Q: The target is a globin from Nitrososphaerota: MVEKIVSPAVFGGGSDFRNLLKDIEERYSEAFAELGPGVLQHFKHLIDCVDEFFNLLADPKTDFRVKLMDYAKIKSDVFELCRFYARWLGNPLMERLEAEIYGILEEAMDWWRQHLIGEMEGS

The starting minibinder is: SKGESNMTDEEIKYFILFLMRSQKRYKGKFGLEVVKDLINYYPDKKDLILKFLEELKKIVEAE

Predicted structure:
């Protein structure tokens, strides 16, 4: 049980964070699509970046400093995307989107800090 | 809507730089499509946008 829950494979295989991210993508895509196909692609690319960050977190071979740097870069991209598109989509909607993505990222970081201290090789 | 979101020339340039940085992550290809959307929203800024993109291209080519 514990090894299934705390391991990178279970984290990725459990898909809790990926399911939450998919739900966010589905709920916000129409708003971005109304601004244009490029804007929609930009939003979907950000979603893909967050999804790929989960792979980075789960990879025991990746240095923790790289994980922290990617975390900071993703948060910055989320902030800038939401702040910029709030000009058309409104502050309330974009603040909500930002908060939801940050919430998922914080949960993934909490999972990583608790269970993936590099090379818990015995797990 | 569009009329509620005025952008200064500097804000447009900053946004284009953000697009370039953002798409480098995982080699996205959305940047030109967003620029097309941006020109549709601000057609009077088309020449500014295209001139700025050409300036950025020259900088990249000069290394």
């Amino acid at each position: 049980m514990v090894e299934k829950i705390v391991s990178p494979a279970v984290f990725g295989g459990g898909s809790d964070f990926r399911n939450l991210l998919k739900d966010i993508e589905e709920r916000y895509s129409e708003a971005f699509a109304e601004l244009g196909p490029g804007v929609l692609q930009h939003f979907k690319h950000l979603i893909d970046c967050v999804d790929e960050f989960f792979n980075l977190l789960a990879d025991p071979k990746t240095d923790f400093r790289v994980k922290l740097m990617d975390y900071a870069k993703i948060k910055s991209d989320v902030f800038e995307l939401c702040r910029f598109y709030a000009r058309w989509l409104g502050n309330p909607l974009m603040e909500r989107l930002e908060a939801e993505i940050y919430g998922i990222l914080e949960e993934a970081m909490d999972w990583w800090r608790q269970h993936l201290i590099g090379e818990m090789e015995g797990s | 809507s569009k009329g509620e979101s005025n952008m200064t020339d500097e804000e447009i340039k900053y946004f284009i730089l953000f697009l370039m940085r953002s798409q480098k992550r995982y080699k996205g290809k959305f940047g030109l499509e967003v620029v097309k959307d941006l020109i549709n929203y601000y057609p009077d800024k088309k020449d500014l946008i295209l001139k700025f993109l050409e300036e950025l291209k020259k900088i990249v080519e000069a290394e």

A: All structures and effects on binding here are a prediction model's presumably reasonable guesses, not measurements.

Q: Is this binder improved by F to I at position 30?

A: It appears not; predicted binding worsens. In the binder's second helix, F30 rests against the target's Q41, H42 and H45. The isoleucine variant cannot be placed reliably, so its contacts are unknown, though the smaller side chain may fill this patch less well in this background. The starting design remains the incumbent, the best so far.

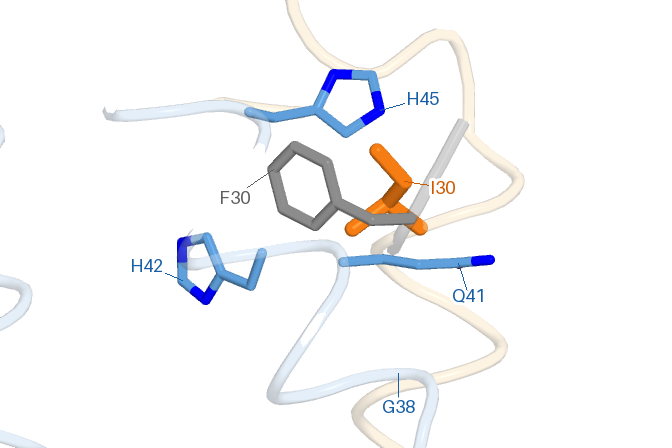
F to I at position 30, with the old side chain gray, the new one orange, and target G38, Q41, H42 and H45 blue. The close-ups each come from a single predicted structure, whose polar contacts are dashed; the discussion ignores those that don't recur across predictions.

Q: If M to R at position 7 were made, would binding suffer?

A: Yes, it is predicted to suffer. The binder's loop residue M7 lies against target F84, R87 and W88. Arginine leaves the pose uncertain, perhaps because it brings positive charge beside R87.

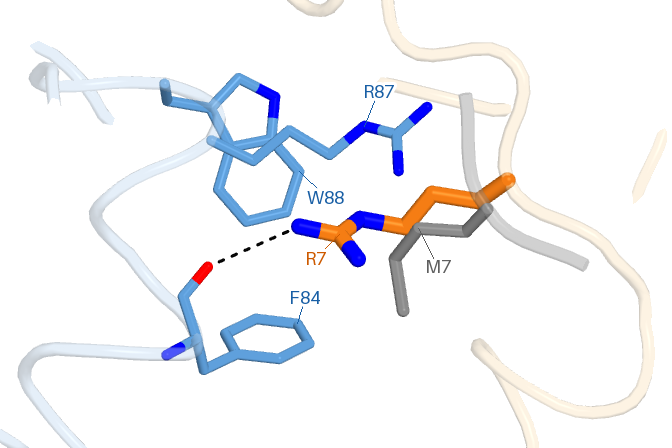
M to R at position 7, with target F84, R87 and W88.

Q: With S to V at position 5 and F to Y at position 15, does the binder hold on as well as before?

A: No, it is expected to hold on less well. Binder S5 touches target R87, and F15 meets target F84 and Y85. No dependable pose emerges. An added hydroxyl may suit that aromatic patch poorly, but either substitution could be responsible.

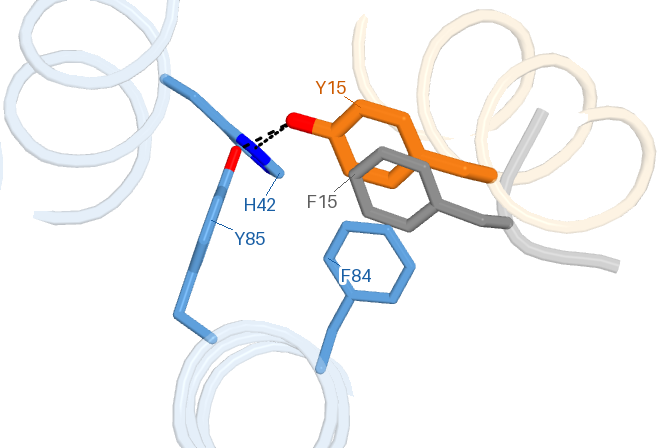
F to Y at position 15, with target H42, F84 and Y85.

Q: Consider L to F at position 19 with K to L at position 29. Does that raise, lower or preserve binding?

A: It lowers predicted binding. Binder L19 leans on target H42, while K29 has no lasting target contact. A bulkier ring might crowd H42, but the variant's placement is unclear and the effects cannot be separated.

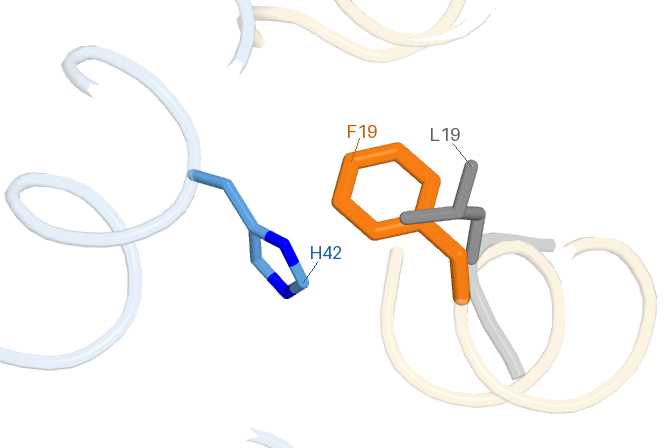
L to F at position 19, overlaid on the earlier pose beside target H42.

Q: Is binding diminished with F to N at position 18 and D to W at position 37?

A: Yes, diminished in the model, with no settled pose. Binder F18 covers target H42, E80 and L81, and D37 hydrogen-bonds to the backbone of target G38 and V39. Asparagine offers less nonpolar surface and tryptophan lacks the carboxylate, so both are plausible liabilities.

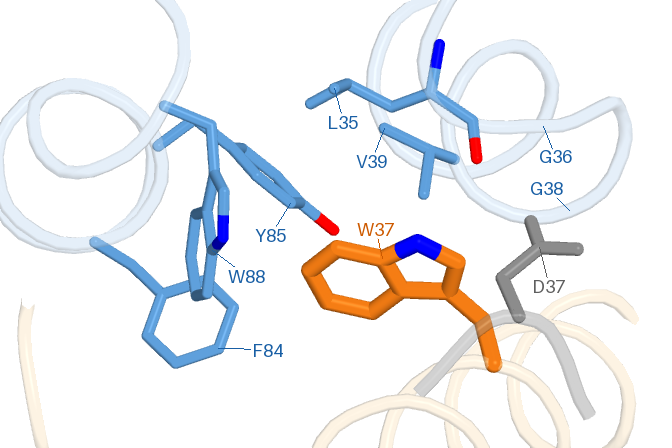
D to W at position 37, with target residues including G36, G38 and V39.

Q: Give me a call on S to E at position 5: keep, cut or indifferent?

A: Indifferent; predicted binding is about flat. Glutamate retains serine's contact with target R87 and adds a salt bridge to it. On a loop, the cost of shedding water and losing mobility may cancel that attraction. The incumbent stays.

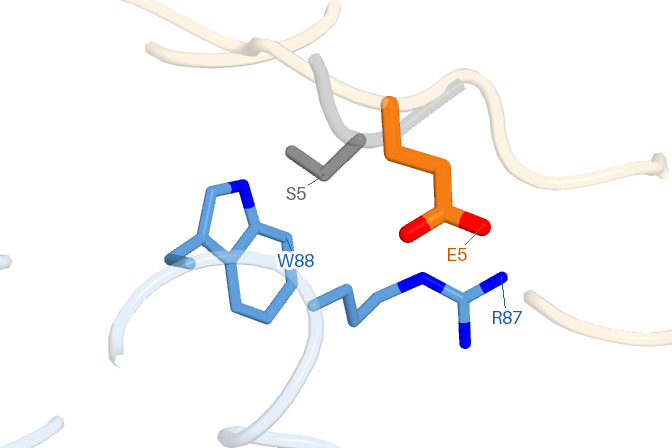
S to E at position 5, with target R87 and W88.

Q: Is the binder improved by F to L at position 30 and D to Y at position 37?

A: It appears not; predicted binding worsens sharply, and the pose is unresolved. Leucine removes the ring facing target Q41, H42 and H45, while tyrosine removes the carboxylate holding the target's backbone. This round cannot apportion the loss.

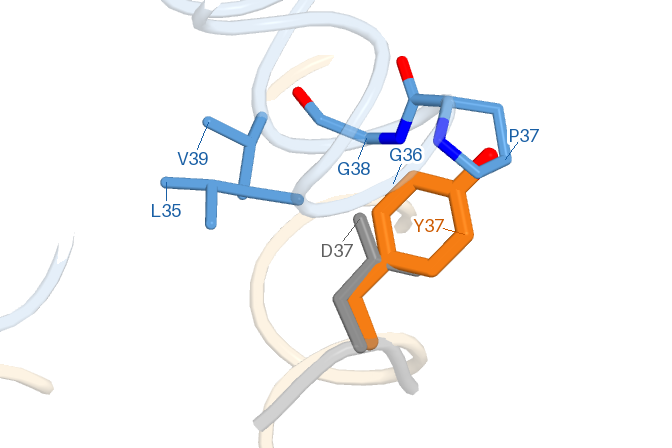
D to Y at position 37, overlaid on the earlier pose near target L35 through V39.

Q: If E to A at position 33 were made, would binding suffer?

A: No, predicted binding actually improves, making this the incumbent. Both side chains only graze target G38 and Q41. Elsewhere, binder V34 gains contact with target H42, while binder S22 loses its hydrogen bond to that histidine. The helix may settle differently, though the contacts do not clearly explain the gain.

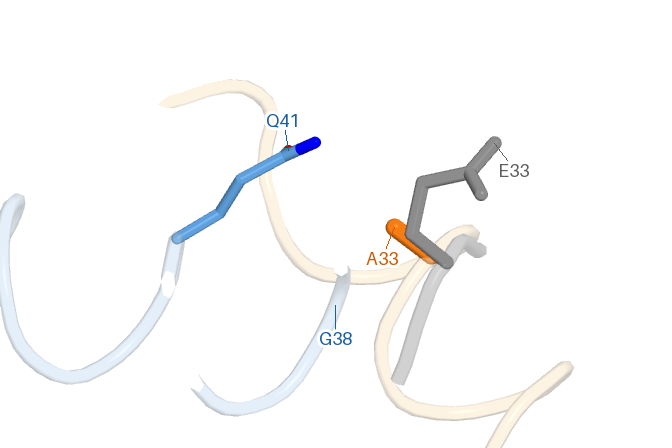
E to A at position 33, with target G38 and Q41.

Q: With R to P at position 21 and F to S at position 30, does it still hold on as well?

A: No, its modelled hold is far weaker, with no trustworthy placement. In the incumbent, R21 forms a salt bridge with target D77. Proline removes that charge and tends to break helices, while serine offers little to cover target Q41, H42 and H45. Either could be costly.

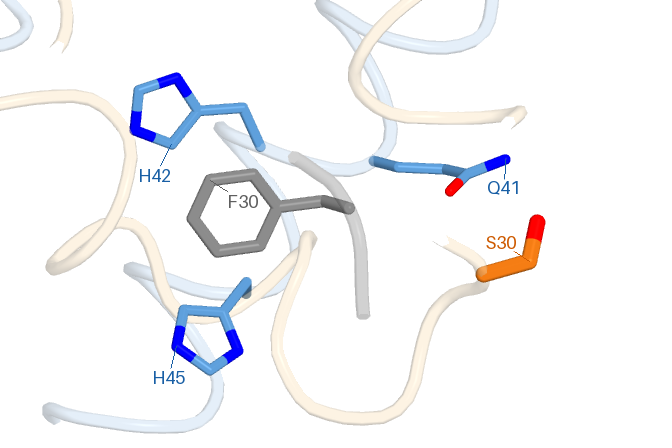
F to S at position 30, overlaid on the earlier pose beside target Q41, H42 and H45.

Q: Consider G to N at position 28 with F to I at position 30. Is binding raised, lowered or preserved?

A: Raised, by prediction, and both carry forward. Binder I30 keeps phenylalanine's contacts with target Q41, H42 and H45, and N28, like glycine, only brushes H45. Binder Y26 gains contact with H45, while F18 and L19 part from H42, and F18 also from target L81. Isoleucine alone fares worse in the first round, so its value seems to depend on binder N28, A33 or both.

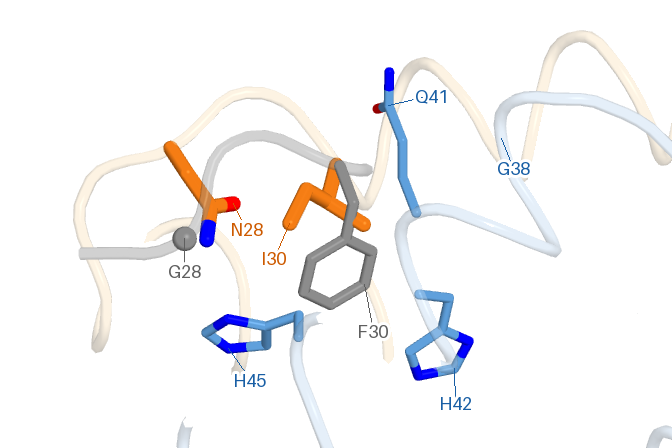
G to N at position 28 and F to I at position 30, with target G38, Q41, H42 and H45.

Q: Is binding diminished by Y to F at position 14?

A: No, it is computed to be about the same, and the incumbent stands. The ring still meets target F84 but loses its hydrogen bond to target E80, while binder F18 regains target H42. The hydroxyl seems dispensable.

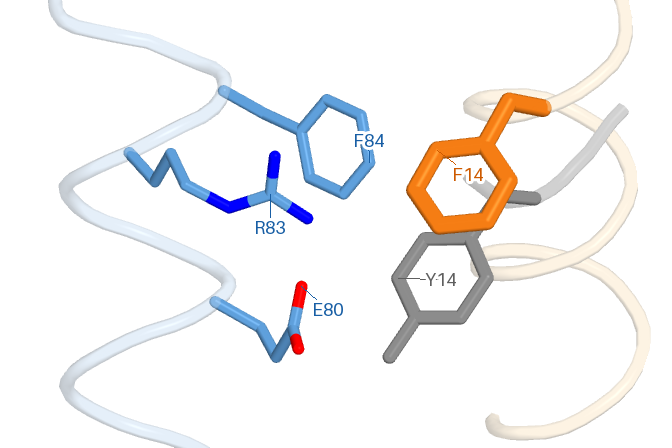
Y to F at position 14, with target E80, R83 and F84.

Q: Keep, cut or indifferent on E to N at position 11 with D to L at position 37?

A: Cut; predicted binding falls steeply and the docking becomes uncertain. Asparagine cannot replace binder E11's salt bridge with target R87, and leucine's side chain cannot hydrogen-bond to the backbone of target G38 and V39. Both losses may matter.

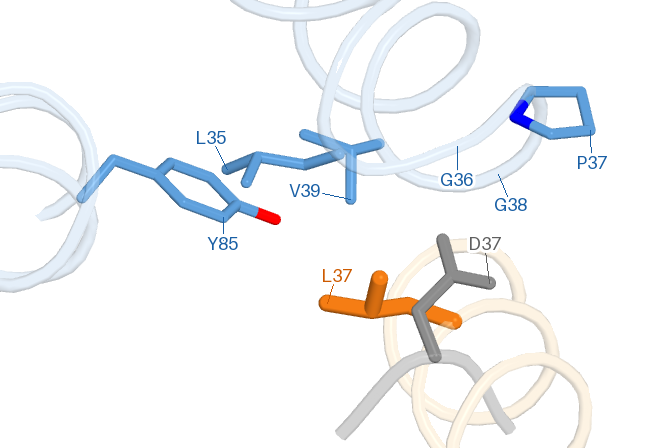
D to L at position 37, with target L35 through V39 and Y85.

Q: Is the binder improved by Y to L at position 14 and D to E at position 44?

A: It appears so in the prediction, and both join the incumbent. Leucine keeps contact with target F84 without the hydrogen bond to E80. Binder F18 regains target H42 and L81, while binder R25 loses target K73. Position 44 has no stable target contact either way, which suggests leucine matters more without isolating it.

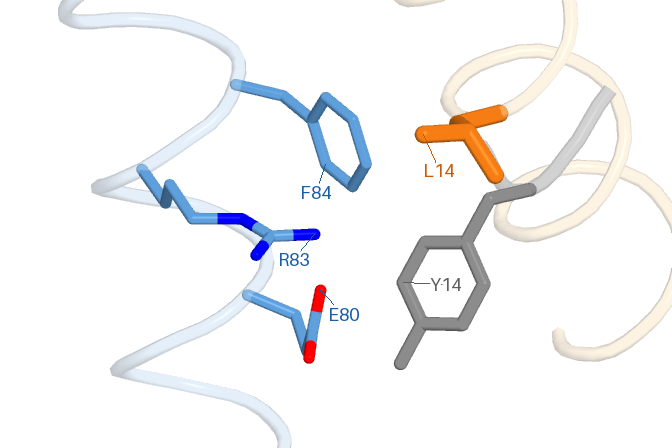
Y to L at position 14, with target E80, R83 and F84.

Q: If V to A at position 34 and L to Y at position 38 were made, would binding suffer?

A: Yes, predicted binding suffers badly, and no clear pose remains. Binder V34 nestles against target V39 and H42, and binder L38 against target W88. Alanine may leave a gap, tyrosine may overcrowd, or both.

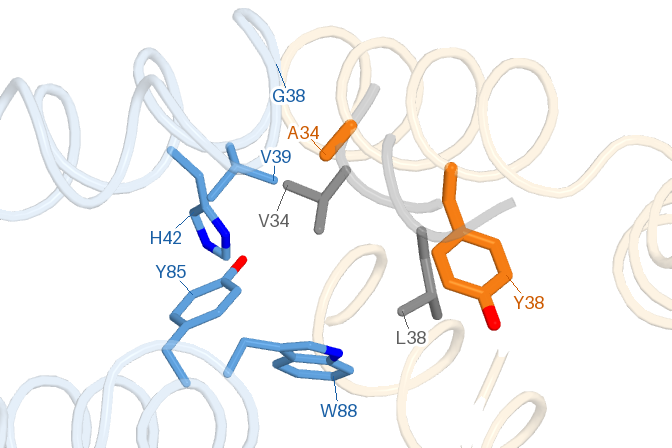
V to A at position 34 and L to Y at position 38, with target residues including V39, H42 and W88.

Q: With N to E at position 6, does the binder hold on as well as before?

A: No, its predicted hold weakens. Binder N6 makes a backbone hydrogen bond with target R87, whereas glutamate hardly reaches that residue despite its opposite charge. Binder R25 recovers target K73, but binder Y41 loses target L35, suggesting a shift beyond the loop.

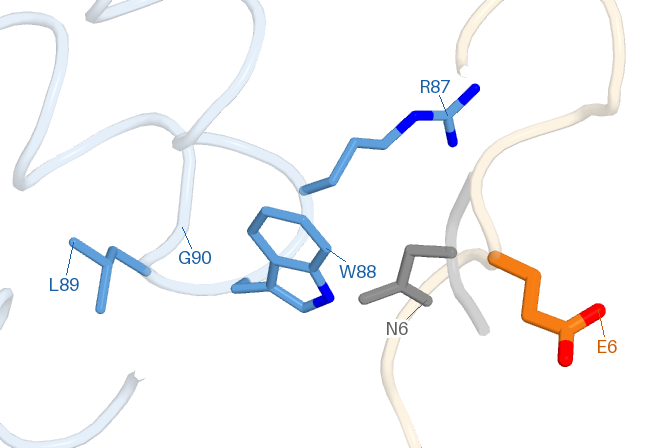
N to E at position 6, with target R87 through G90.

Q: Consider Y to R at position 42. Does it raise, lower or preserve binding?

A: It lowers predicted binding greatly. Binder Y42 lies against target W88, and arginine finds no steady partner. Binder L14 also loses target F84, F15 loses target W88, and Y26 loses its hydrogen bond to target D77. The tyrosine may brace the wider interface.

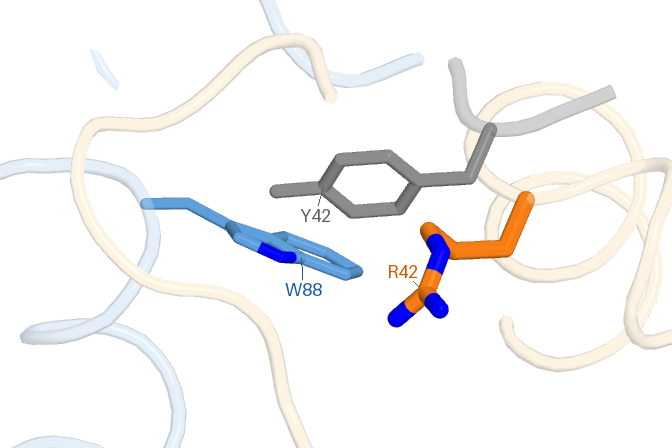
Y to R at position 42, with target W88.

Q: Is binding diminished by F to R at position 15?

A: Yes, severely in the model. Binder F15 sits among target F84, Y85 and W88. Arginine yields no convincing pose, probably because burying a charge there is costly.

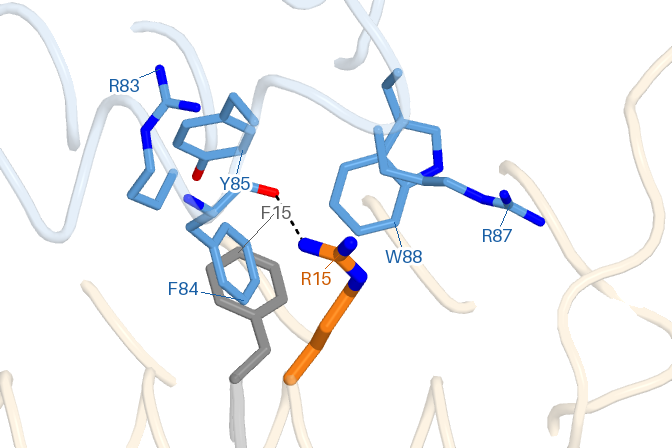
F to R at position 15, with target residues including F84, Y85 and W88.

Q: Your call on P to S at position 43: keep, cut or indifferent?

A: Keep; predicted binding improves. Neither residue touches the target consistently, so contacts do not explain it. Serine might let the loop carrying binder Y42 relax.

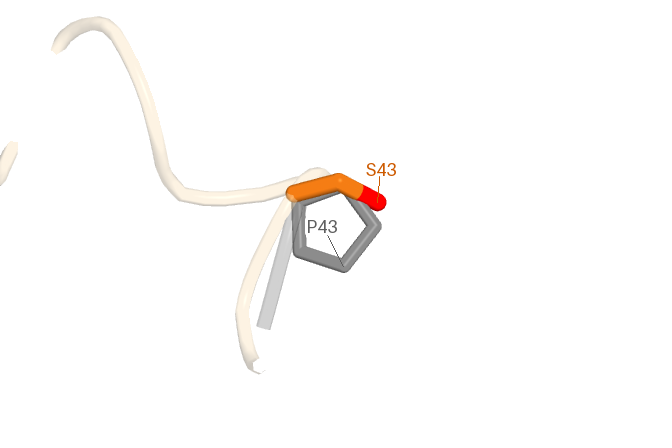
P to S at position 43, with no target residue close enough to draw.

Q: Which design is best overall?

A: This last incumbent, predicted to bind far better than the start. It carries L14, N28, I30, A33, S43 and E44: SKGESNMTDEEIKLFILFLMRSQKRYKNKIGLAVVKDLINYYSEKKDLILKFLEELKKIVEAE

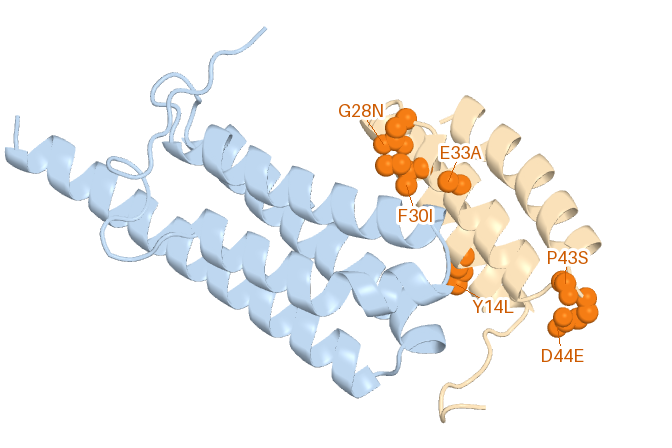
The final complex, with the target pale blue, the binder pale orange and substituted side chains as orange spheres.

Q: What does this target want from a binder?

A: The predictions favor nonpolar and aromatic cover for target F84, Y85 and W88, supplied by binder L14, F15, L38, Y41 and Y42. Around target H42 and H45, they favor binder F18, Y26, V34 and a substantial hydrophobic residue at position 30, with isoleucine doing well alongside N28 and A33.

The favored designs also keep polar anchors: binder D37 on the backbone of target G38 and V39, and binder N6 and E11 at target R87. In the best, binder R25 and Y26 engage target D77. The case for D37 and E11 rests on their contacts and on paired substitutions.

The predictions argue against arginine at binder positions 7, 15 and 42 and glutamate at 6, and more tentatively against replacing D37, shrinking V34 or putting proline in the first helix. An extra salt bridge at position 5 brings no expected gain.